The target is a four-helix bundle copper-binding protein from Flavobacteriaceae, or possibly one domain of it: MKRKNLIQTLYDCAAHCLNCADKCLTEENLSDMINCIRLDRICASTCIAAANALSVDCPKEDVEKLIAYCEEICSKCGEECAQHENEHCFECAKACKNCAEECSKF

The starting design is a 93-residue minibinder: GEEYKYAMKKLEAIMDFKNDPKFFLNALGGAVRFTIKNIDKISKDELDEIKDLLKEAFDIAKKLIKENNLDRYEELKKLEEEFKKEYEKYKKR

This is the structural model for those sequences.
């Protein structure tokens, strides 16, 4: 079922983003992680909202702008996270890239 | 060790993103910075393996910049020079 897969991808991405933001808080040089943390939090919030909305039996037009924004913010978050040397950042970057890709197929 | 395994795993994973130039270039930067940060925990033989894979990744990055008209040549050149400097410093120890 197409929506079920996207819903699960969105929740998984949100979990990765929240975990990444949390782990970034413990980095020795926190100031270097501020953009990553902010984008993680925005991306997680947006993905949760999108997954929740998709779980409601609603017309595509009611959610399509939210999904399009999810694609945009996941791409941005993925790019930001990918540049950092930290393992949790790259894991989050991959999850965000996958989520953006799945959003693009909606 | 663990740092070598992760560096190789990351570089291998990066190769799957050749169709996303911006993500690839950012991730390559992250991989280089990880390797430099952890260079004292990586053996000479392990570093040589990382260097060989990085050379391939840098060649791909140069192609992606050219093909997509990205304004990132100076950034990539600086990254490559930084790695070479740290590699040569380490091999002299």
């Amino acid at each position: 079922m197409k929506r079920k897969n996207l819903i699960q991808t969105l929740y998984d991405c949100a979990a990765h983003c929240l975990n990444c933001a949390d782990k970034c808080l413990t980095e020795e040089n926190l100031s270097d992680m501020i953009n990553c943390i902010r984008l993680d939090r925005i991306c997680a919030s947006t993905c949760i909202a999108a997954a929740n909305a998709l779980s409601v039996d609603c017309p595509k037009e009611d959610v399509e702008k939210l999904i399009a924004y999810c694609e945009e913010i996941c791409s941005k978050c993925g790019e930001e996270c990918a540049q950092h040397e930290n393992e949790h950042c790259f894991e989050c970057a991959k999850a965000c890239k996958n989520c953006a890709e799945e959003c693009s197929k909606f | 060790g663990e740092e070598y395994k992760y560096a190789m795993k990351k570089l291998e994973a990066i190769m799957d993103f050749k169709n996303d130039p911006k993500f690839f270039l950012n991730a390559l930067g992250g991989a280089v910075r990880f390797t430099i940060k952890n260079i004292d925990k990586i053996s000479k033989d392990e570093l040589d393996e990382i260097k060989d894979l990085l050379k391939e990744a840098f060649d791909i990055a140069k192609k992606l910049i050219k093909e997509n008209n990205l304004d990132r040549y100076e950034e990539l050149k600086k990254l490559e020079e930084e790695f070479k400097k740290e590699y040569e410093k380490y091999k002299k120890r």

The site spans two target helices and the loop between them. Glu79 and Gln83 lie on one helix, His84 and Glu85 in the loop, and Phe90, Lys94 and Lys97 on the next helix. The binder meets them mainly with its first two helices. Every structure and outcome here reflects a computer prediction, not a lab result.

Each design mutates the incumbent, the best binder so far, and is compared with it.

## Design 1: N26I

Problem: Does N26I, in the binder's second helix, affect binding?

Solution: It seems to: predicted binding weakens sharply. Binder Asn26 hydrogen-bonds to the backbone of target Glu79 and rests against Gln83. With isoleucine, the complex cannot be placed reliably. A branched, nonpolar side chain probably fits poorly against this polar backbone. The starting design remains the incumbent.

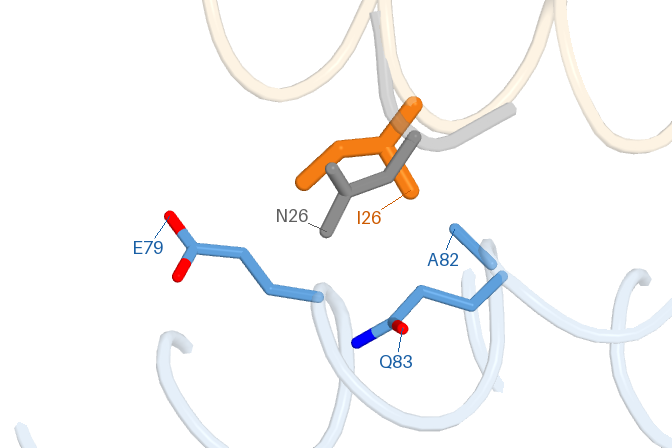
N26I beside target Glu79, Ala82 and Gln83, with the old side chain gray, the new one orange and the target's residues blue. In every panel, a dashed line is a polar contact in that particular model; some don't hold up in repeat predictions, and the text doesn't count them.

## Design 2: A13E

Problem: Consider A13E, in the first helix. Does it raise, lower or preserve binding?

Solution: It raises predicted binding. Binder Ala13 simply touches target Phe90, whereas glutamate reaches target Lys94 and forms a salt bridge. That charge pair apparently outweighs the loss of binder Lys10's hydrogen bond to the target's His84 backbone. A13E is carried forward.

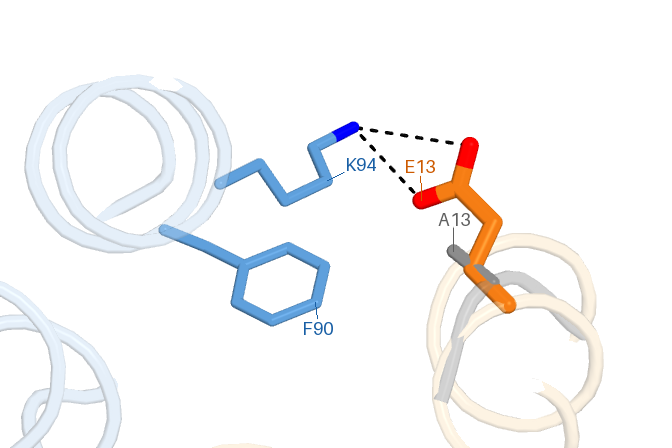
A13E with target Phe90 and Lys94.

## Design 3: E13Y and F23Y

Problem: Do E13Y and F23Y, in the first and second helices, tend to improve or spoil binding?

Solution: Neither, in the prediction. Binder Tyr13 gives up the salt bridge and leans on target Phe90 and Lys94. Tyr23 stays in phenylalanine's place by target Gly78, Ala82 and Lys97, leaving Phe90 but hydrogen-bonding to the Ala93 backbone. Binder Tyr6 also gains hydrogen bonds to target Glu87 and Glu91. Gains and losses may cancel, and the incumbent stays.

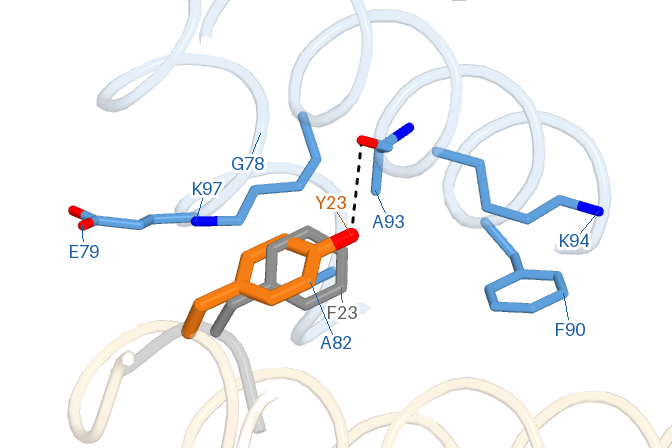
F23Y among target Gly78, Ala82, Phe90, Ala93 and Lys97.

## Design 4: K22N and F34V

Problem: With K22N and F34V, both in the second helix, is binding stronger or weaker?

Solution: Much weaker, as modelled. Binder Lys22 has a salt bridge to target Glu79, which the shorter, neutral asparagine only grazes. Val34 still meets target Glu85, as phenylalanine does, but has less surface to offer. Either mutation could be responsible, and neither is kept.

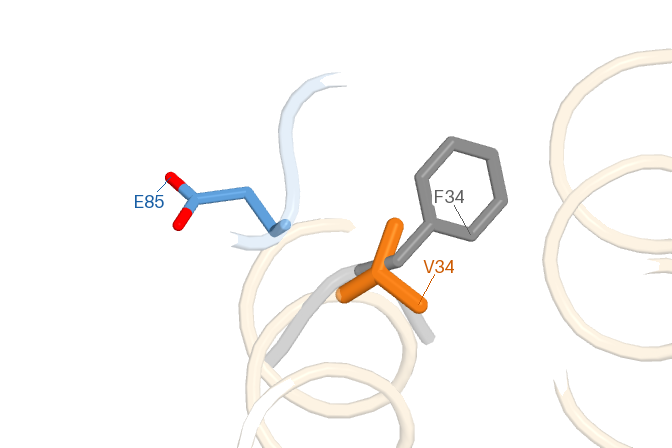
F34V next to target Glu85.

## Design 5: F34R and K84E

Problem: Tell me whether F34R, in the second helix, and K84E, in the fourth, affect binding.

Solution: They seem to: predicted binding improves. Binder Arg34 keeps phenylalanine's contact with target Glu85 and adds a hydrogen bond to its backbone. A long, positive side chain plausibly suits this acidic loop. Binder position 84 has no lasting target contact before or after, though its contribution is not tested separately. Both mutations join the incumbent.

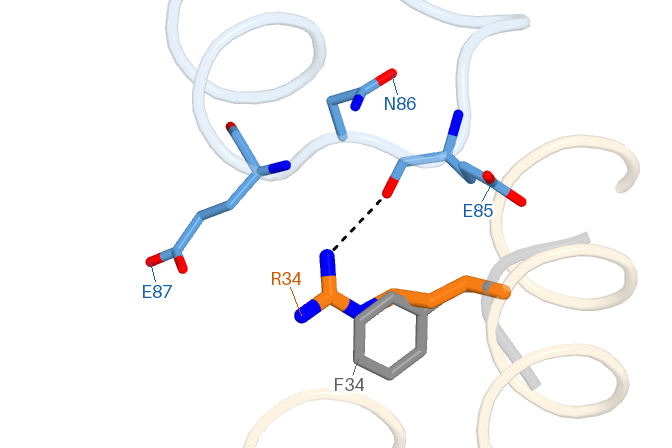
F34R by target Glu85, Asn86 and Glu87.

## Design 6: K10M

Problem: Consider K10M, in the first helix. Does it raise, lower or preserve binding?

Solution: It lowers predicted binding. Binder residue 10 lies against target Phe90 as either lysine or methionine, while binder Phe23 slips off that ring. The contacts offer no clear explanation, although a positive charge may be useful so near the target's acidic loop. Lys10 stays.

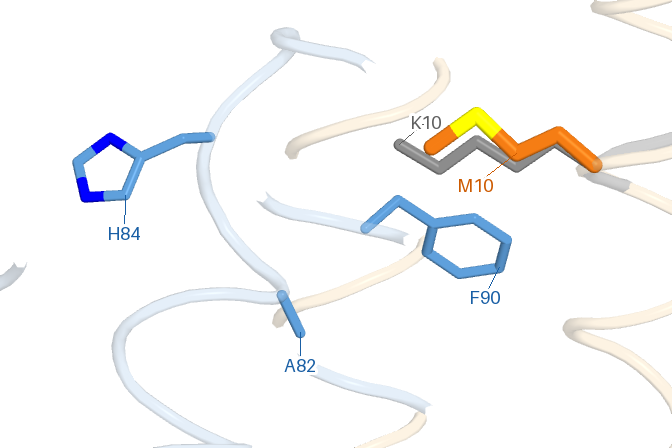
K10M with target Ala82, His84 and Phe90.

## Design 7: K10M and N26S

Problem: Does pairing K10M with N26S, in the second helix, improve or spoil binding?

Solution: It is predicted to do neither. Binder Met10 again touches target Phe90. Ser26 keeps asparagine's hydrogen bond to the target's Glu79 backbone and its contacts with Ala82 and Gln83, and also nestles against Glu79. Since K10M alone is a setback, serine appears to make up the difference, perhaps by fitting more snugly. The incumbent is unchanged.

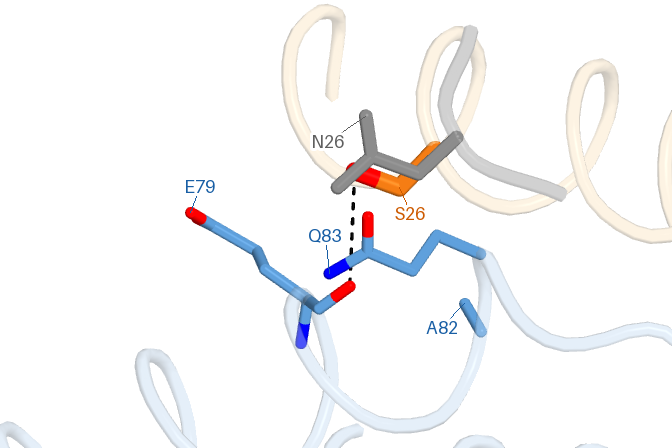
N26S against target Glu79, Ala82 and Gln83.

## Design 8: D48N

Problem: Pick the word for binding with D48N, in the third helix: stronger or weaker?

Solution: Neither; the predictions are about equal. Binder position 48 makes no sustained contact with the target as aspartate or asparagine, so removing its charge probably matters little. Asp48 stays.

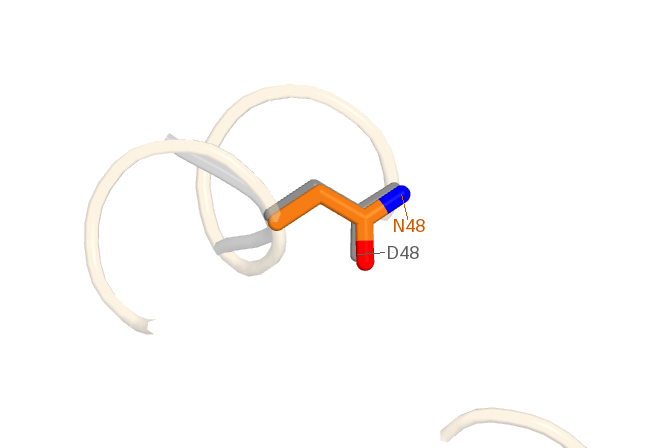
D48N, with no target residue close enough to be drawn.

## Design 9: E13L

Problem: Tell me whether E13L, in the first helix, affects binding.

Solution: It seems to: modelled binding weakens. Leucine removes a possible repulsion from target Glu91, but gives up the salt bridge to Lys94 and only brushes that residue and Phe90. Binder Ile14 also loses target Phe90, and binder Phe17 loses Lys94. Leucine apparently offers too little in exchange for the charge pair, so Glu13 stays.

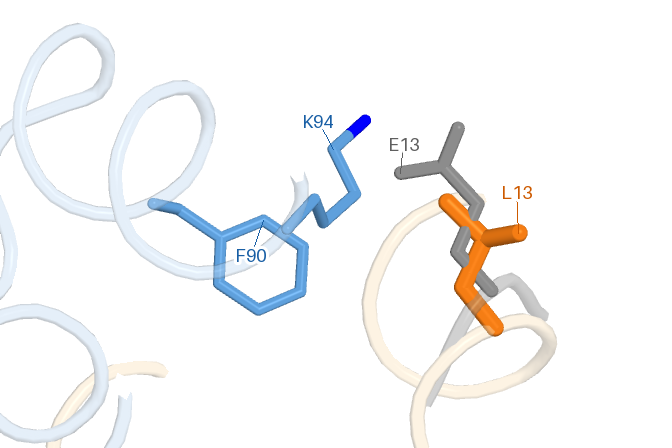
E13L near target Phe90 and Lys94.

## Design 10: N26S and R33K

Problem: Consider N26S with R33K, both in the second helix. Do they raise, lower or preserve binding?

Solution: They raise predicted binding. Binder Ser26 again sits close against target Glu79 and retains the backbone hydrogen bond. Lys33 preserves arginine's hydrogen bond to the target's Gln83 backbone. Elsewhere, binder Arg34 gains a salt bridge to target Glu85 and binder Glu13 no longer crowds target Glu91, although binder Phe23 leaves Phe90. Design 7 suggests that serine helps, but lysine's share is unknown. Both are carried forward.

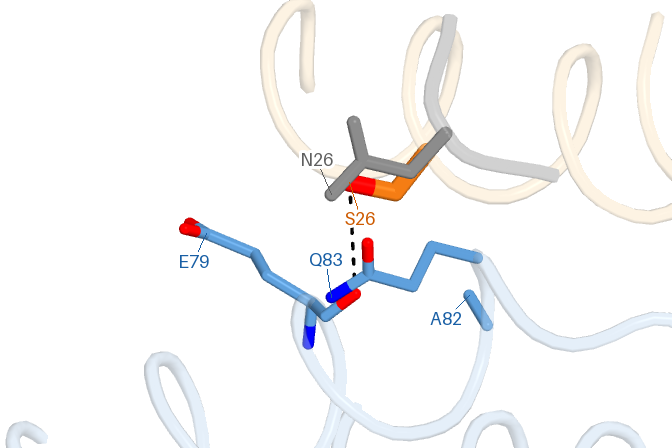
N26S alongside target Glu79, Ala82 and Gln83.

## Design 11: Y6V and F23R

Problem: Do Y6V and F23R, in the first and second helices, tend to improve or spoil binding?

Solution: They spoil predicted binding severely. In the incumbent, binder Tyr6 rests on target Glu87, and Phe23 covers target Gly78, Ala82, Ala93 and Lys97. The variant yields no dependable model of the complex. Arginine would put a charge on a largely nonpolar patch beside a lysine, while valine may fall short of Glu87. Neither is kept.

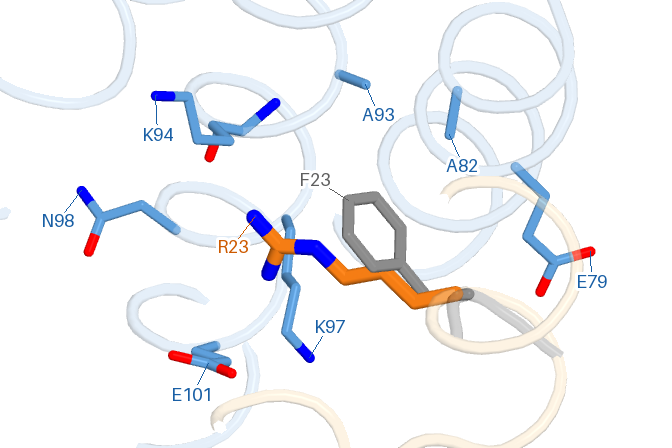
F23R overlaid on the incumbent's pose, near target Glu79, Ala82, Ala93 and Lys97.

## Design 12: K10R and R34E

Problem: With K10R in the first helix and R34E in the second, is binding stronger or weaker?

Solution: Neither; it is computed to be about the same. Binder Glu34 still touches target Glu85 but loses arginine's salt bridge and hydrogen bond. Arg10 keeps lysine's contact with target Phe90 and adds hydrogen bonds to the backbone of His84 and Glu85. One grip on the loop may be replacing another. The incumbent stands.

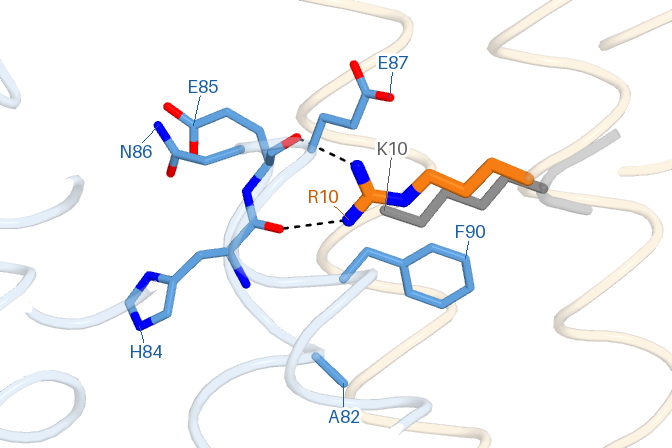
K10R with target His84, Glu85 and Phe90.

## Design 13: F23A and A27I

Problem: Tell me whether F23A and A27I, a turn apart in the second helix, affect binding.

Solution: They seem to: predicted binding falls steeply, and no trustworthy arrangement of the two proteins emerges. Alanine removes the binder ring that covers target Gly78, Ala82 and Ala93. Binder Ala27 only skims target Ala82 and Phe90, and isoleucine may crowd them without filling the vacancy. Both mutations are dropped.

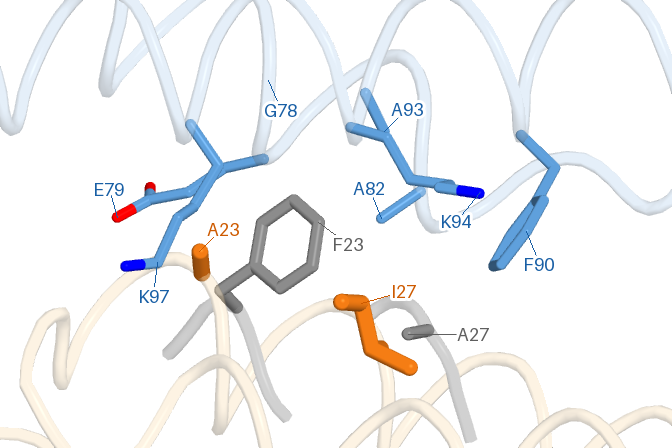
F23A and A27I facing target Gly78, Ala82, Phe90 and Ala93.

## Design 14: E13Y and S26H

Problem: Consider E13Y and S26H, in the first and second helices. Do they raise, lower or preserve binding?

Solution: They lower predicted binding greatly. Binder Tyr13 again trades the salt bridge for contact with target Phe90 and Lys94. His26 keeps the hydrogen bond to the target's Glu79 backbone but loses Ala82. E13Y is tolerated in design 3, so histidine's bulk is a suspect, though tyrosine has different partners there and may share the blame. The incumbent stays.

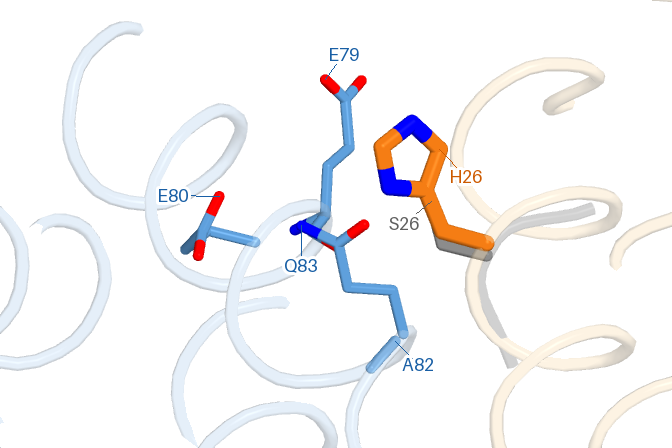
S26H by target Glu79, Ala82 and Gln83.

## Design 15: F23Q and A27W

Problem: Do F23Q and A27W, both in the second helix, improve or spoil binding?

Solution: They spoil it badly in the prediction, leaving the binder's placement uncertain. Glutamine replaces the binder's Phe23 ring with a polar group over the target's glycine and alanines. Tryptophan supplies a ring at binder position 27, but may be too large beside target Ala82 and Phe90. Neither is kept.

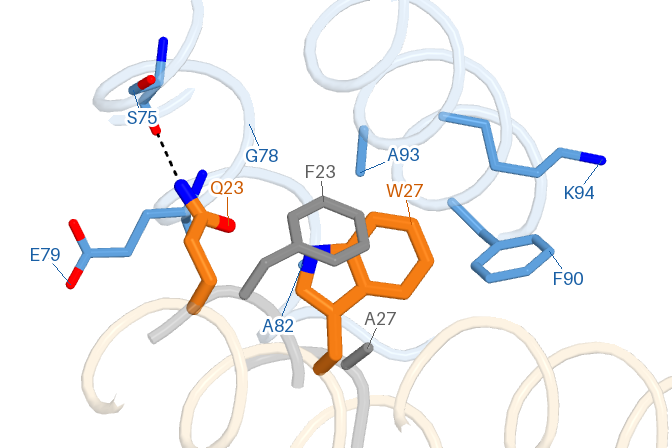
F23Q and A27W near target Gly78, Ala82, Phe90 and Ala93.

## Design 16: E13M and R34I

Problem: With E13M in the first helix and R34I in the second, is binding stronger or weaker?

Solution: Far weaker, as modelled. Binder Met13 touches target Phe90 and Lys94, and Ile34 touches target Glu85, but both salt bridges disappear, along with Arg34's hydrogen bond. Binder Lys37 also sits less closely against Glu85. Nonpolar contact seems a poor substitute for losing both charge pairs at once. The incumbent holds.

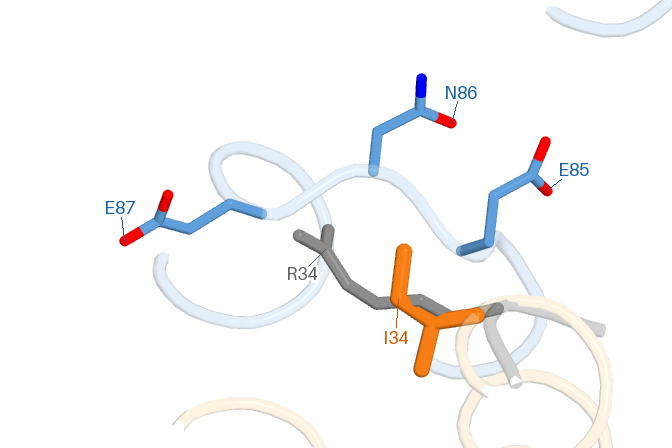
R34I beside target Glu85, Asn86 and Glu87.

## Design 17: E13K and D20E

Problem: Tell me whether E13K, in the first helix, and D20E, in the loop after it, affect binding.

Solution: They seem to: predicted binding drops sharply, with no convincing model of the complex. In the incumbent, binder Glu13 pairs with target Lys94, and binder Asp20 with Lys97. E13K would turn attraction into repulsion, making it the likelier cause, though the longer Glu20 might also fit poorly. Both are discarded.

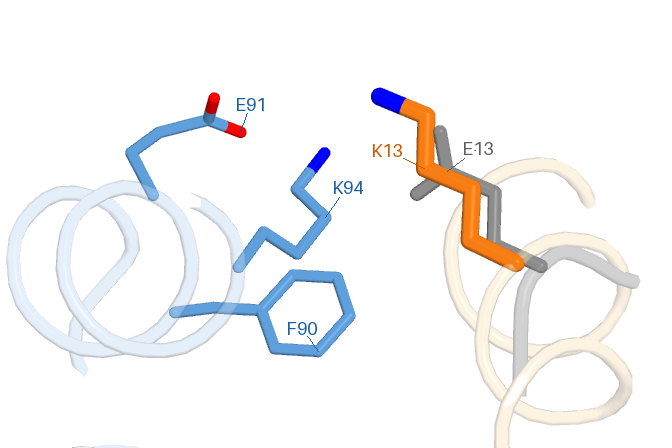
E13K overlaid on the incumbent's pose, with target Phe90, Glu91 and Lys94.

## Design 18: E13D and D20Q

Problem: Consider E13D and D20Q, in the first helix and the following loop. Do they raise, lower or preserve binding?

Solution: They lower predicted binding. Binder Asp13 retains the salt bridge to target Lys94 and touches Phe90. Gln20 replaces its salt bridge to target Lys97 with a neutral hydrogen bond, and binder Ser26 loses its bond to the target's Glu79 backbone. The missing charge may matter, or the shorter aspartate may shift the fit. Neither is carried forward.

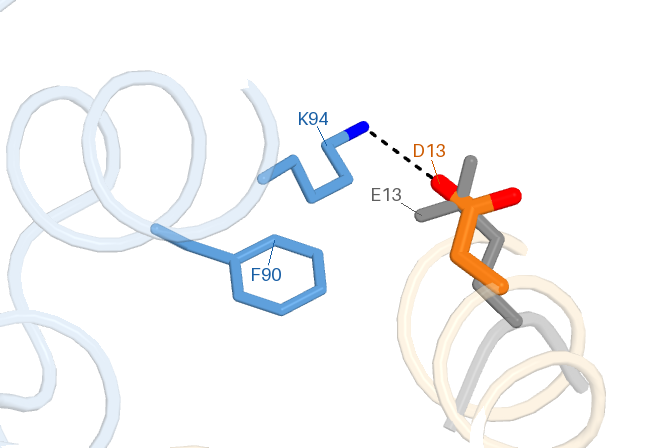
E13D with target Phe90 and Lys94.

## What this target wants

The best binder is design 10, which carries A13E, N26S, R33K, F34R and K84E. It is predicted to bind far better than the starting design, with a confidently modelled interface.

Its sequence is: GEEYKYAMKKLEEIMDFKNDPKFFLSALGGAVKRTIKNIDKISKDELDEIKDLLKEAFDIAKKLIKENNLDRYEELKKLEEEFEKEYEKYKKR

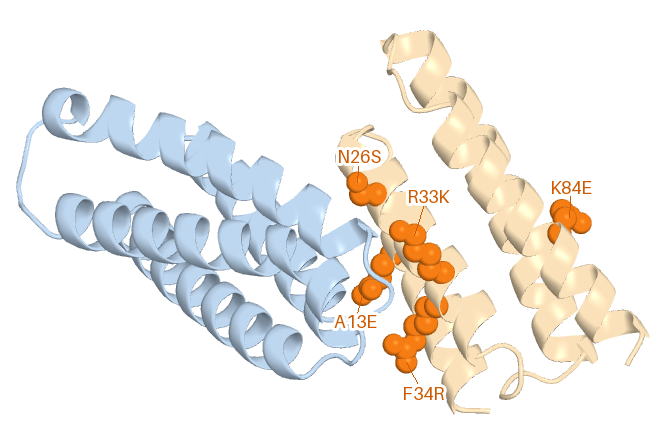
The final complex, with the target pale blue, the binder pale orange and side chains that differ from the start as orange spheres.

The predictions favor an aromatic ring at binder position 23, over target Gly78, Ala82 and Ala93. Phenylalanine serves, and tyrosine appears tolerated. Designs with arginine, alanine or glutamine there all fare far worse, though each carries a second mutation. Nearby, binder Lys10 and Ile14 cover target Phe90, while Phe17 lies along Lys94 and Lys97.

Around that center, they favor complementary charges: binder Glu13 and Asp20 opposite target Lys94 and Lys97, and binder Arg34 and Lys37 opposite Glu85. Binder Lys22 stays beside target Glu79, and Lys33 bonds to the Gln83 backbone. Position 26 appears to want a small polar side chain, preferably serine, that can hydrogen-bond to the target's Glu79 backbone.

The predictions argue against isoleucine at binder position 26, leucine at 13 and methionine at 10. Less directly, they discourage histidine at 26, lysine at 13, bulk at 27 and branched nonpolar residues at 34. Designs that give up a salt bridge hold level only when new hydrogen bonds appear elsewhere.